Interviewer: The target is the YdhG-like domain-containing protein from Marinomonas, with this sequence: MHGKSTSVEASQTIDTPTIAGDEIEVTNYISEAAPEVRSDLSQLIGLIQLIAPEATLHLERGVPVFYLGQHWTFSVIAHQKRVSLIFDDFDIQDEGFSFRERLKKASFGDHCISFKKLNEGNLNVIAELLGKLKVDTLRKYPLQKKSIH

The starting minibinder is: MLKEKIKKLLKEVDFPEEYKERYIKDIEEVSDEEGLKDYLEEIEVYPHIKGLDAEPLDRFVDEAKQLIELEKIKENQ

The predicted pose of the binder on its target:
Amino acid sequence: MHGKSTSVEASQTIDTPTIAGDEIEVTNYISEAAPEVRSDLSQLIGLIQLIAPEATLHLERGVPVFYLGQHWTFSVIAHQKRVSLIFDDFDIQDEGFSFRERLKKASFGDHCISFKKLNEGNLNVIAELLGKLKVDTLRKYPLQKKSIH
Amino acid sequence: MLKEKIKKLLKEVDFPEEYKERYIKDIEEVSDEEGLKDYLEEIEVYPHIKGLDAEPLDRFVDEAKQLIELEKIKENQ
């Protein structure tokens, strides 16, 4: 394990700090969430990490926040009986309408969707939504390429 | 009514009108005080996602939460 990544990541010459502490704080956020929503919260965060592995995860203003590069893209909030996904835009009208029909039990607000229960049925739809939002975000705000290597 | 006070406060916030109209519509659909507090926390996050100046909306959220707490105190009287 030791020689593989850190050495290769000679990008260690990059002054960008590593924010490992934020992941611990998000883990605490999950463990402190209401028991009713803790599993759903963990599943939603895990799903975002799966769909957007290049995103960095932080705890900001008391909630988990995902960045694609320097762009704030996703946030999640645990309430007592529901979990909410906050995201940047619904730029695609038809797809936004389609997601409302496919997530009938969810509450849609401006730039947020709130769920009382997550299951395999709606997680598949949420994964599709997250994928489209990520692609749209990266089109608007491309990640900086590693030109050094 | 609590919702009407909160909607009145929101109309006065220095924030783009199209977002305020959507937030007001969402607030009208909220069924109870717990749901209202939940929604206020959600709209507090969005300006950071858009890179907008969040300070006017943050102040509004703080004021709205205070109104909710005051209404709870009055109910106990």

Designer: Every structure and every effect described here is a computed prediction, not a measurement.

Interviewer: The first step is Y23W+E41V. The binder's Y23 grazes the target's D110, and E41 grazes target I77 and H79. What happens?

Designer: The pair is predicted to be severely damaging, and no reliable binding pose emerges. Such light contacts don't explain it, and neither replacement can be singled out. The starting design remains the current lead.

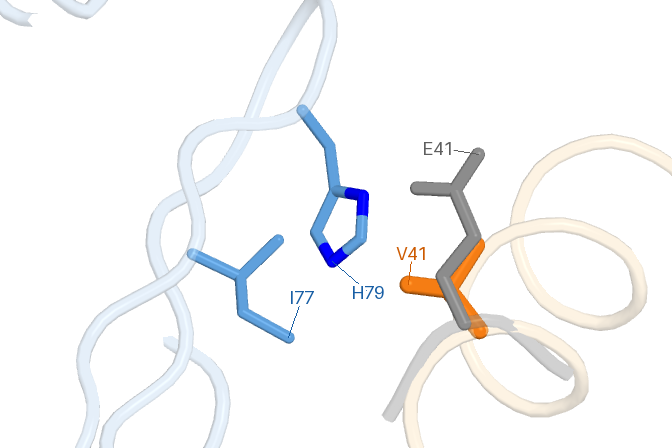
E41V near target I77 and H79, with the old side chain gray, the new one orange and target residues blue. Only one of the repeated predictions is pictured each time, with dashes for its possible hydrogen bonds; the description keeps to bonds found in a majority of the models.

Interviewer: What about Y39R+I68V? Y39 only brushes target C112, and I68 has no steady target contact.

Designer: This is predicted to be advantageous and becomes the current lead. R39 hydrogen-bonds to target S107 and the backbone of F108, and rests against C112, while V68 stays off the target. Arginine's long reach and hydrogen-bond donors probably suit that loop, though the replacements aren't tested separately.

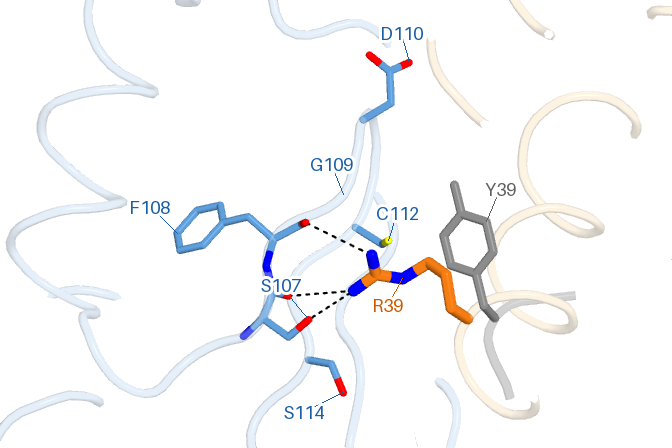
Y39R beside target S107, F108 and C112.

Interviewer: Next is Y46H. Y46 lies against target W72, D88 and H111, hydrogen-bonding to the latter two.

Designer: It is predicted to be damaging, so tyrosine stays. H46 keeps only its packing with H111, and binder R39 loses its bonds to the target backbone. The shorter polar ring may fit this site poorly.

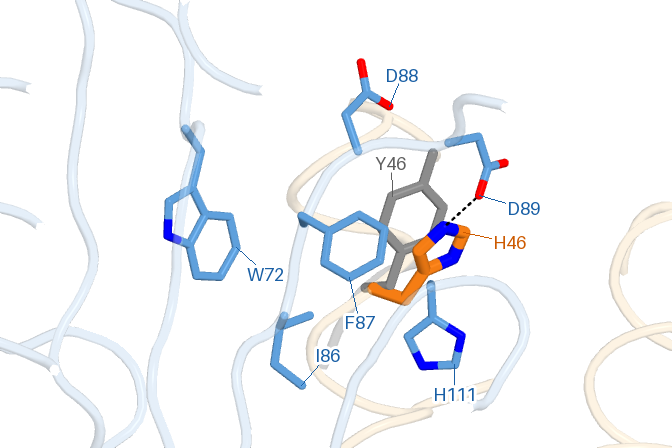
Y46H among target W72, D88 and H111.

Interviewer: And E42D? E42 hydrogen-bonds to target H79 and S84 and contacts I86 and C112.

Designer: Shortening it is predicted to be advantageous, and D42 joins the current lead. It keeps both hydrogen bonds and adds one to target S114. The charge is unchanged, so the likely benefit is a carboxylate better placed among these polar partners.

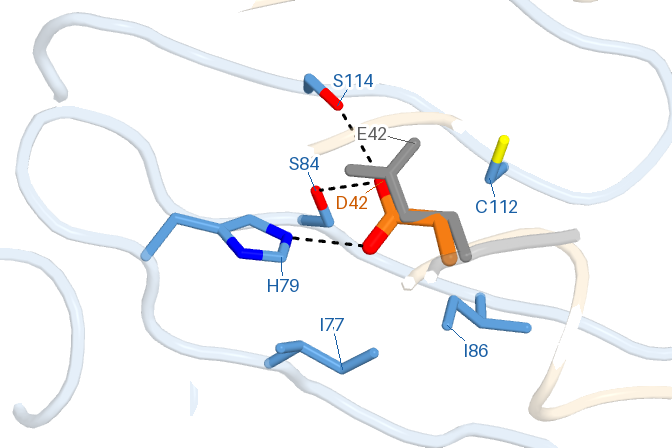
E42D with target H79, S84 and S114.

Interviewer: How does D26L+D32E fare? D26 sits against target G109 and D110, hydrogen-bonding to the D110 backbone. D32 forms a salt bridge with target R82.

Designer: The pair is predicted to be damaging and is dropped. L26 touches G109, but its side chain cannot hydrogen-bond, and E32 loses the bridge despite keeping its charge. Either loss could be responsible.

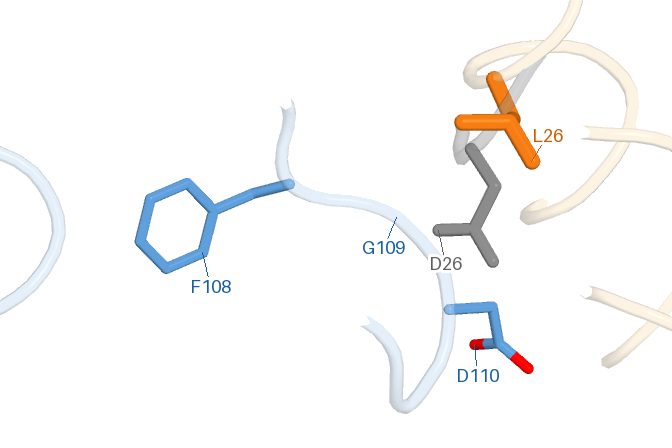
D26L beside target G109 and D110.

Interviewer: Now Y46Q. In the current lead, Y46 contacts target W72, D88 and H111 and hydrogen-bonds to D88 and D89.

Designer: Glutamine is predicted to be severely damaging, leaving no trustworthy pose, so tyrosine stays. As with histidine, a different polar side chain may fail to find good partners here.

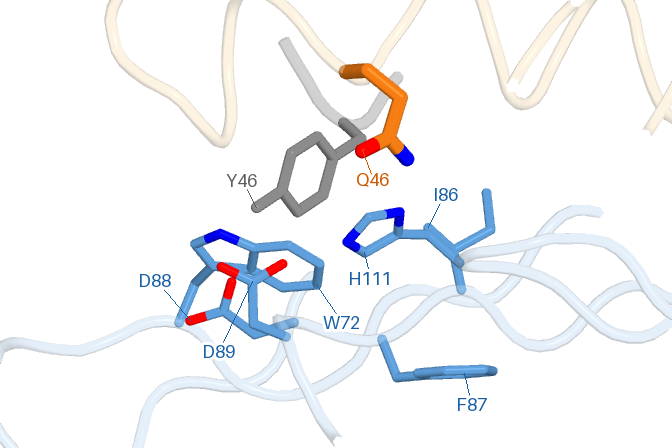
Y46Q laid onto the earlier design's pose, near target W72, D88 and H111.

Interviewer: Then R22E+K50R? R22 forms salt bridges with target D89 and D110 and hydrogen-bonds to H111. K50 pairs with target D88 and touches W72.

Designer: Together they are predicted to be highly damaging, with no dependable pose, and neither is kept. Placing a negative charge beside two target aspartates is a plausible cause, but the bulkier arginine at 50 could contribute.

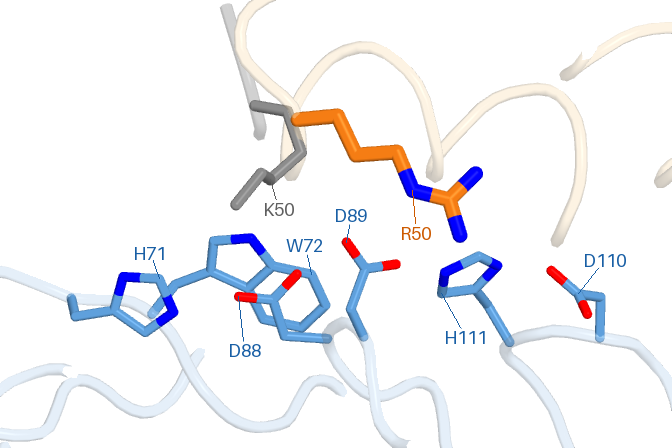
K50R laid onto the earlier design's pose, near target W72, D88 and D89.

Interviewer: What of R39E+K50S? R39 bonds to target S107 and the F108 backbone, while K50 has its bridge to target D88.

Designer: This too is predicted to be severely damaging. No credible pose forms, and the current lead stands. Glutamate cannot donate arginine's hydrogen bonds and serine cannot form a salt bridge, so two anchors may fail at once.

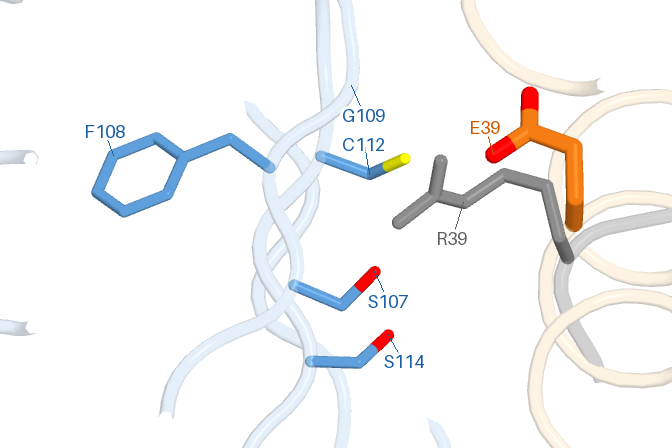
R39E laid onto the earlier design's pose, near target S107, F108 and C112.

Interviewer: Next comes P47G+I49L, both in the binder's third helix. P47 makes no lasting target contact, and I49 nestles against target V65 and W72.

Designer: The combination is predicted to be advantageous and becomes the current lead. G47 stays off the target, while L49 keeps both contacts and adds a backbone hydrogen bond to W72. Nearby, binder V45 gains target V63, Y46 gains I86, and K50 gains a bridge to D89. Removing proline may relax the helix, or leucine may fit better; the two effects can't be separated.

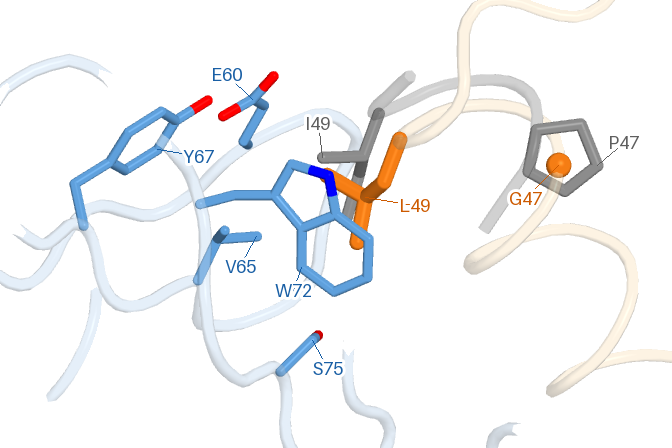
I49L and P47G near target V65 and W72.

Interviewer: And V30I? V30, in a binder loop, just brushes target S107.

Designer: It is predicted to be tolerated, with no real change, and isn't adopted. I30 touches S107 just as lightly, so the extra carbon seems to add little.

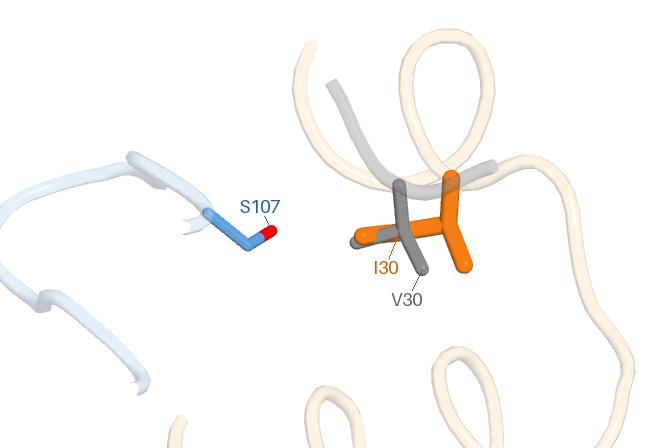
V30I near target S107.

Interviewer: What about D42Q? D42 hydrogen-bonds to target H79, S84 and S114 and contacts I86 and C112.

Designer: Glutamine is predicted to be tolerated, leaving things about level, so D42 stays. Q42 keeps all three bonds and also reaches target I77. This suggests the hydrogen bonds matter more than negative charge or length alone.

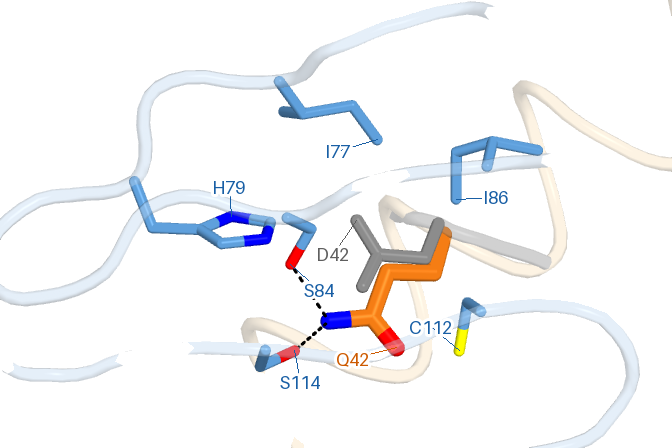
D42Q with target H79, S84 and S114.

Interviewer: Then K11E+S31A? Neither K11, in the binder's first helix, nor S31, in a loop, steadily touches the target.

Designer: The pair is predicted to be tolerated, without gain, and the current lead is unchanged. Both new residues also stay clear of the target, probably why even a charge reversal matters little.

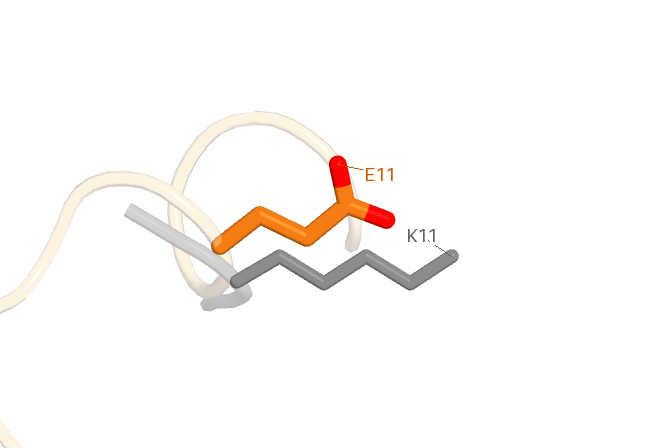
K11E, with no target residue close enough to be drawn.

Interviewer: How about K25R+D42R? K25 forms a salt bridge with target D110, and D42 has its three hydrogen bonds.

Designer: That is predicted to be severely damaging and is discarded. R25 loses the bridge, and R42 keeps only the bond to target S84. Binder D32 and D38 also lose their bridges to target R82. A long, positive side chain may disrupt the network around 42, though K25R could share the blame.

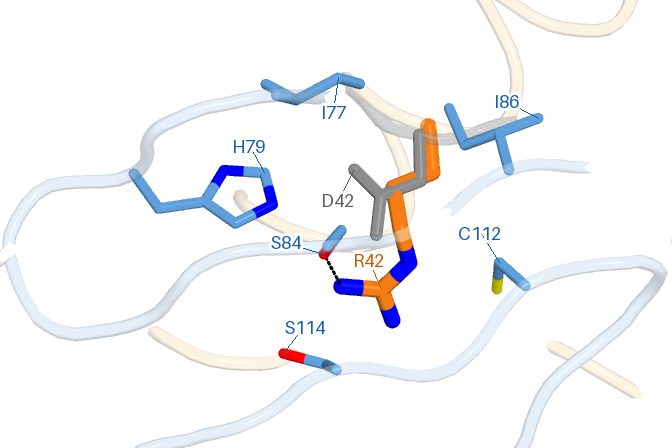
D42R among target H79, S84 and S114.

Interviewer: Now D38N+Y46G. D38 contacts target H79 and forms a salt bridge with R82. Y46 lies against target W72, I86 and H111 and hydrogen-bonds to D89 and H111.

Designer: This is predicted to be tolerated, with little net change, and isn't carried forward. N38 retains only packing with H79, and G46 hardly reaches I86 and H111. The contacts don't explain why so much loss costs so little. Perhaps an empty space is easier to accommodate than a mismatched polar group, but D38N accompanies it, and the current lead has changed since histidine and glutamine were tried.

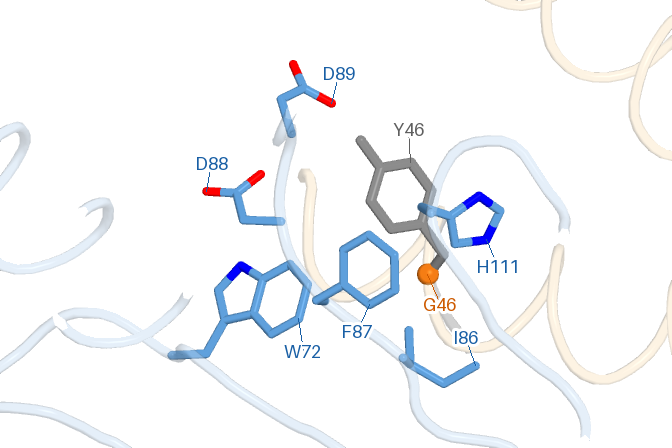
Y46G among target W72, I86 and H111.

Interviewer: And V45L? V45 rests on target V63 and I77.

Designer: Leucine is predicted to be tolerated, making no appreciable difference, so valine stays. L45 touches the same two residues, and this hydrophobic patch apparently accepts either size.

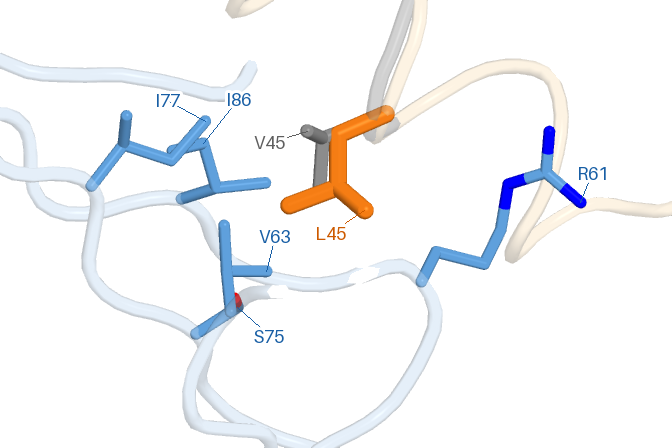
V45L beside target V63 and I77.

Interviewer: What happens with E34R+R39A? E34 grazes target R82, while R39 hydrogen-bonds to target S107 and touches C112.

Designer: The pair is predicted to be highly damaging and is not kept. A39 loses steady contact, R34 merely brushes target Q80, and the bridge from binder D32 to target R82 disappears. Losing R39 is a likely cause, but a new positive charge near R82 could also hurt.

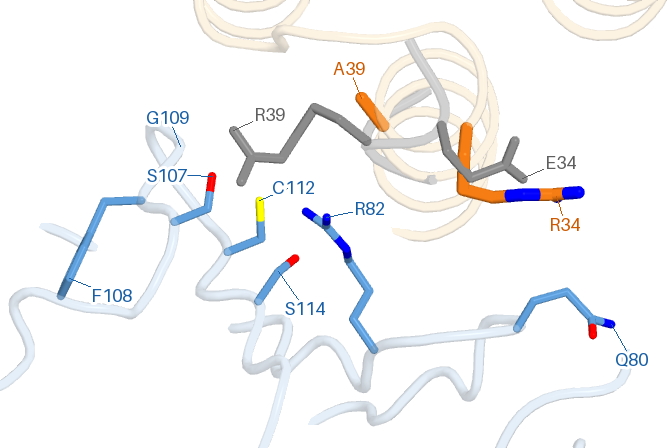
R39A and E34R near target R82, S107 and C112.

Interviewer: Which design comes out best overall?

Designer: The one carrying Y39R+E42D+P47G+I49L+I68V. It is predicted to be far better than the start, with a confidently modelled interface, and its sequence is: MLKEKIKKLLKEVDFPEEYKERYIKDIEEVSDEEGLKDRLEDIEVYGHLKGLDAEPLDRFVDEAKQLVELEKIKENQ

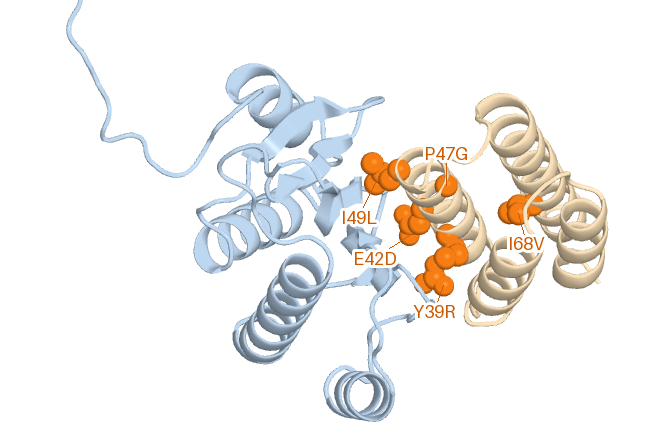
The final complex, with the target pale blue, the binder pale orange and side chains that differ from the start as orange spheres.

Interviewer: So what does this target want from a binder?

Designer: The predictions favor an interface built mainly on the binder's third helix. Position 42 suits aspartate or glutamine, bonding to target H79, S84 and S114. Arginine at 39 reaches the target's S107 loop. Valine or leucine at 45 covers target V63 and I77, and leucine at 49, introduced alongside glycine at 47, covers V65 and W72. Tyrosine suits 46, although glycine is tolerated in one pairing.

Around that core, the favored designs keep binder R22, K25 and K50 facing the target's acidic D88, D89 and D110. Binder D26 bonds to the target's D110 backbone, and D32 pairs with target R82.

The predictions argue most directly against histidine or glutamine at 46. On the weaker evidence of paired replacements, they also discourage arginine at 42, glutamate at 22, losing R39 or K50, and the combinations D26L+D32E and Y23W+E41V.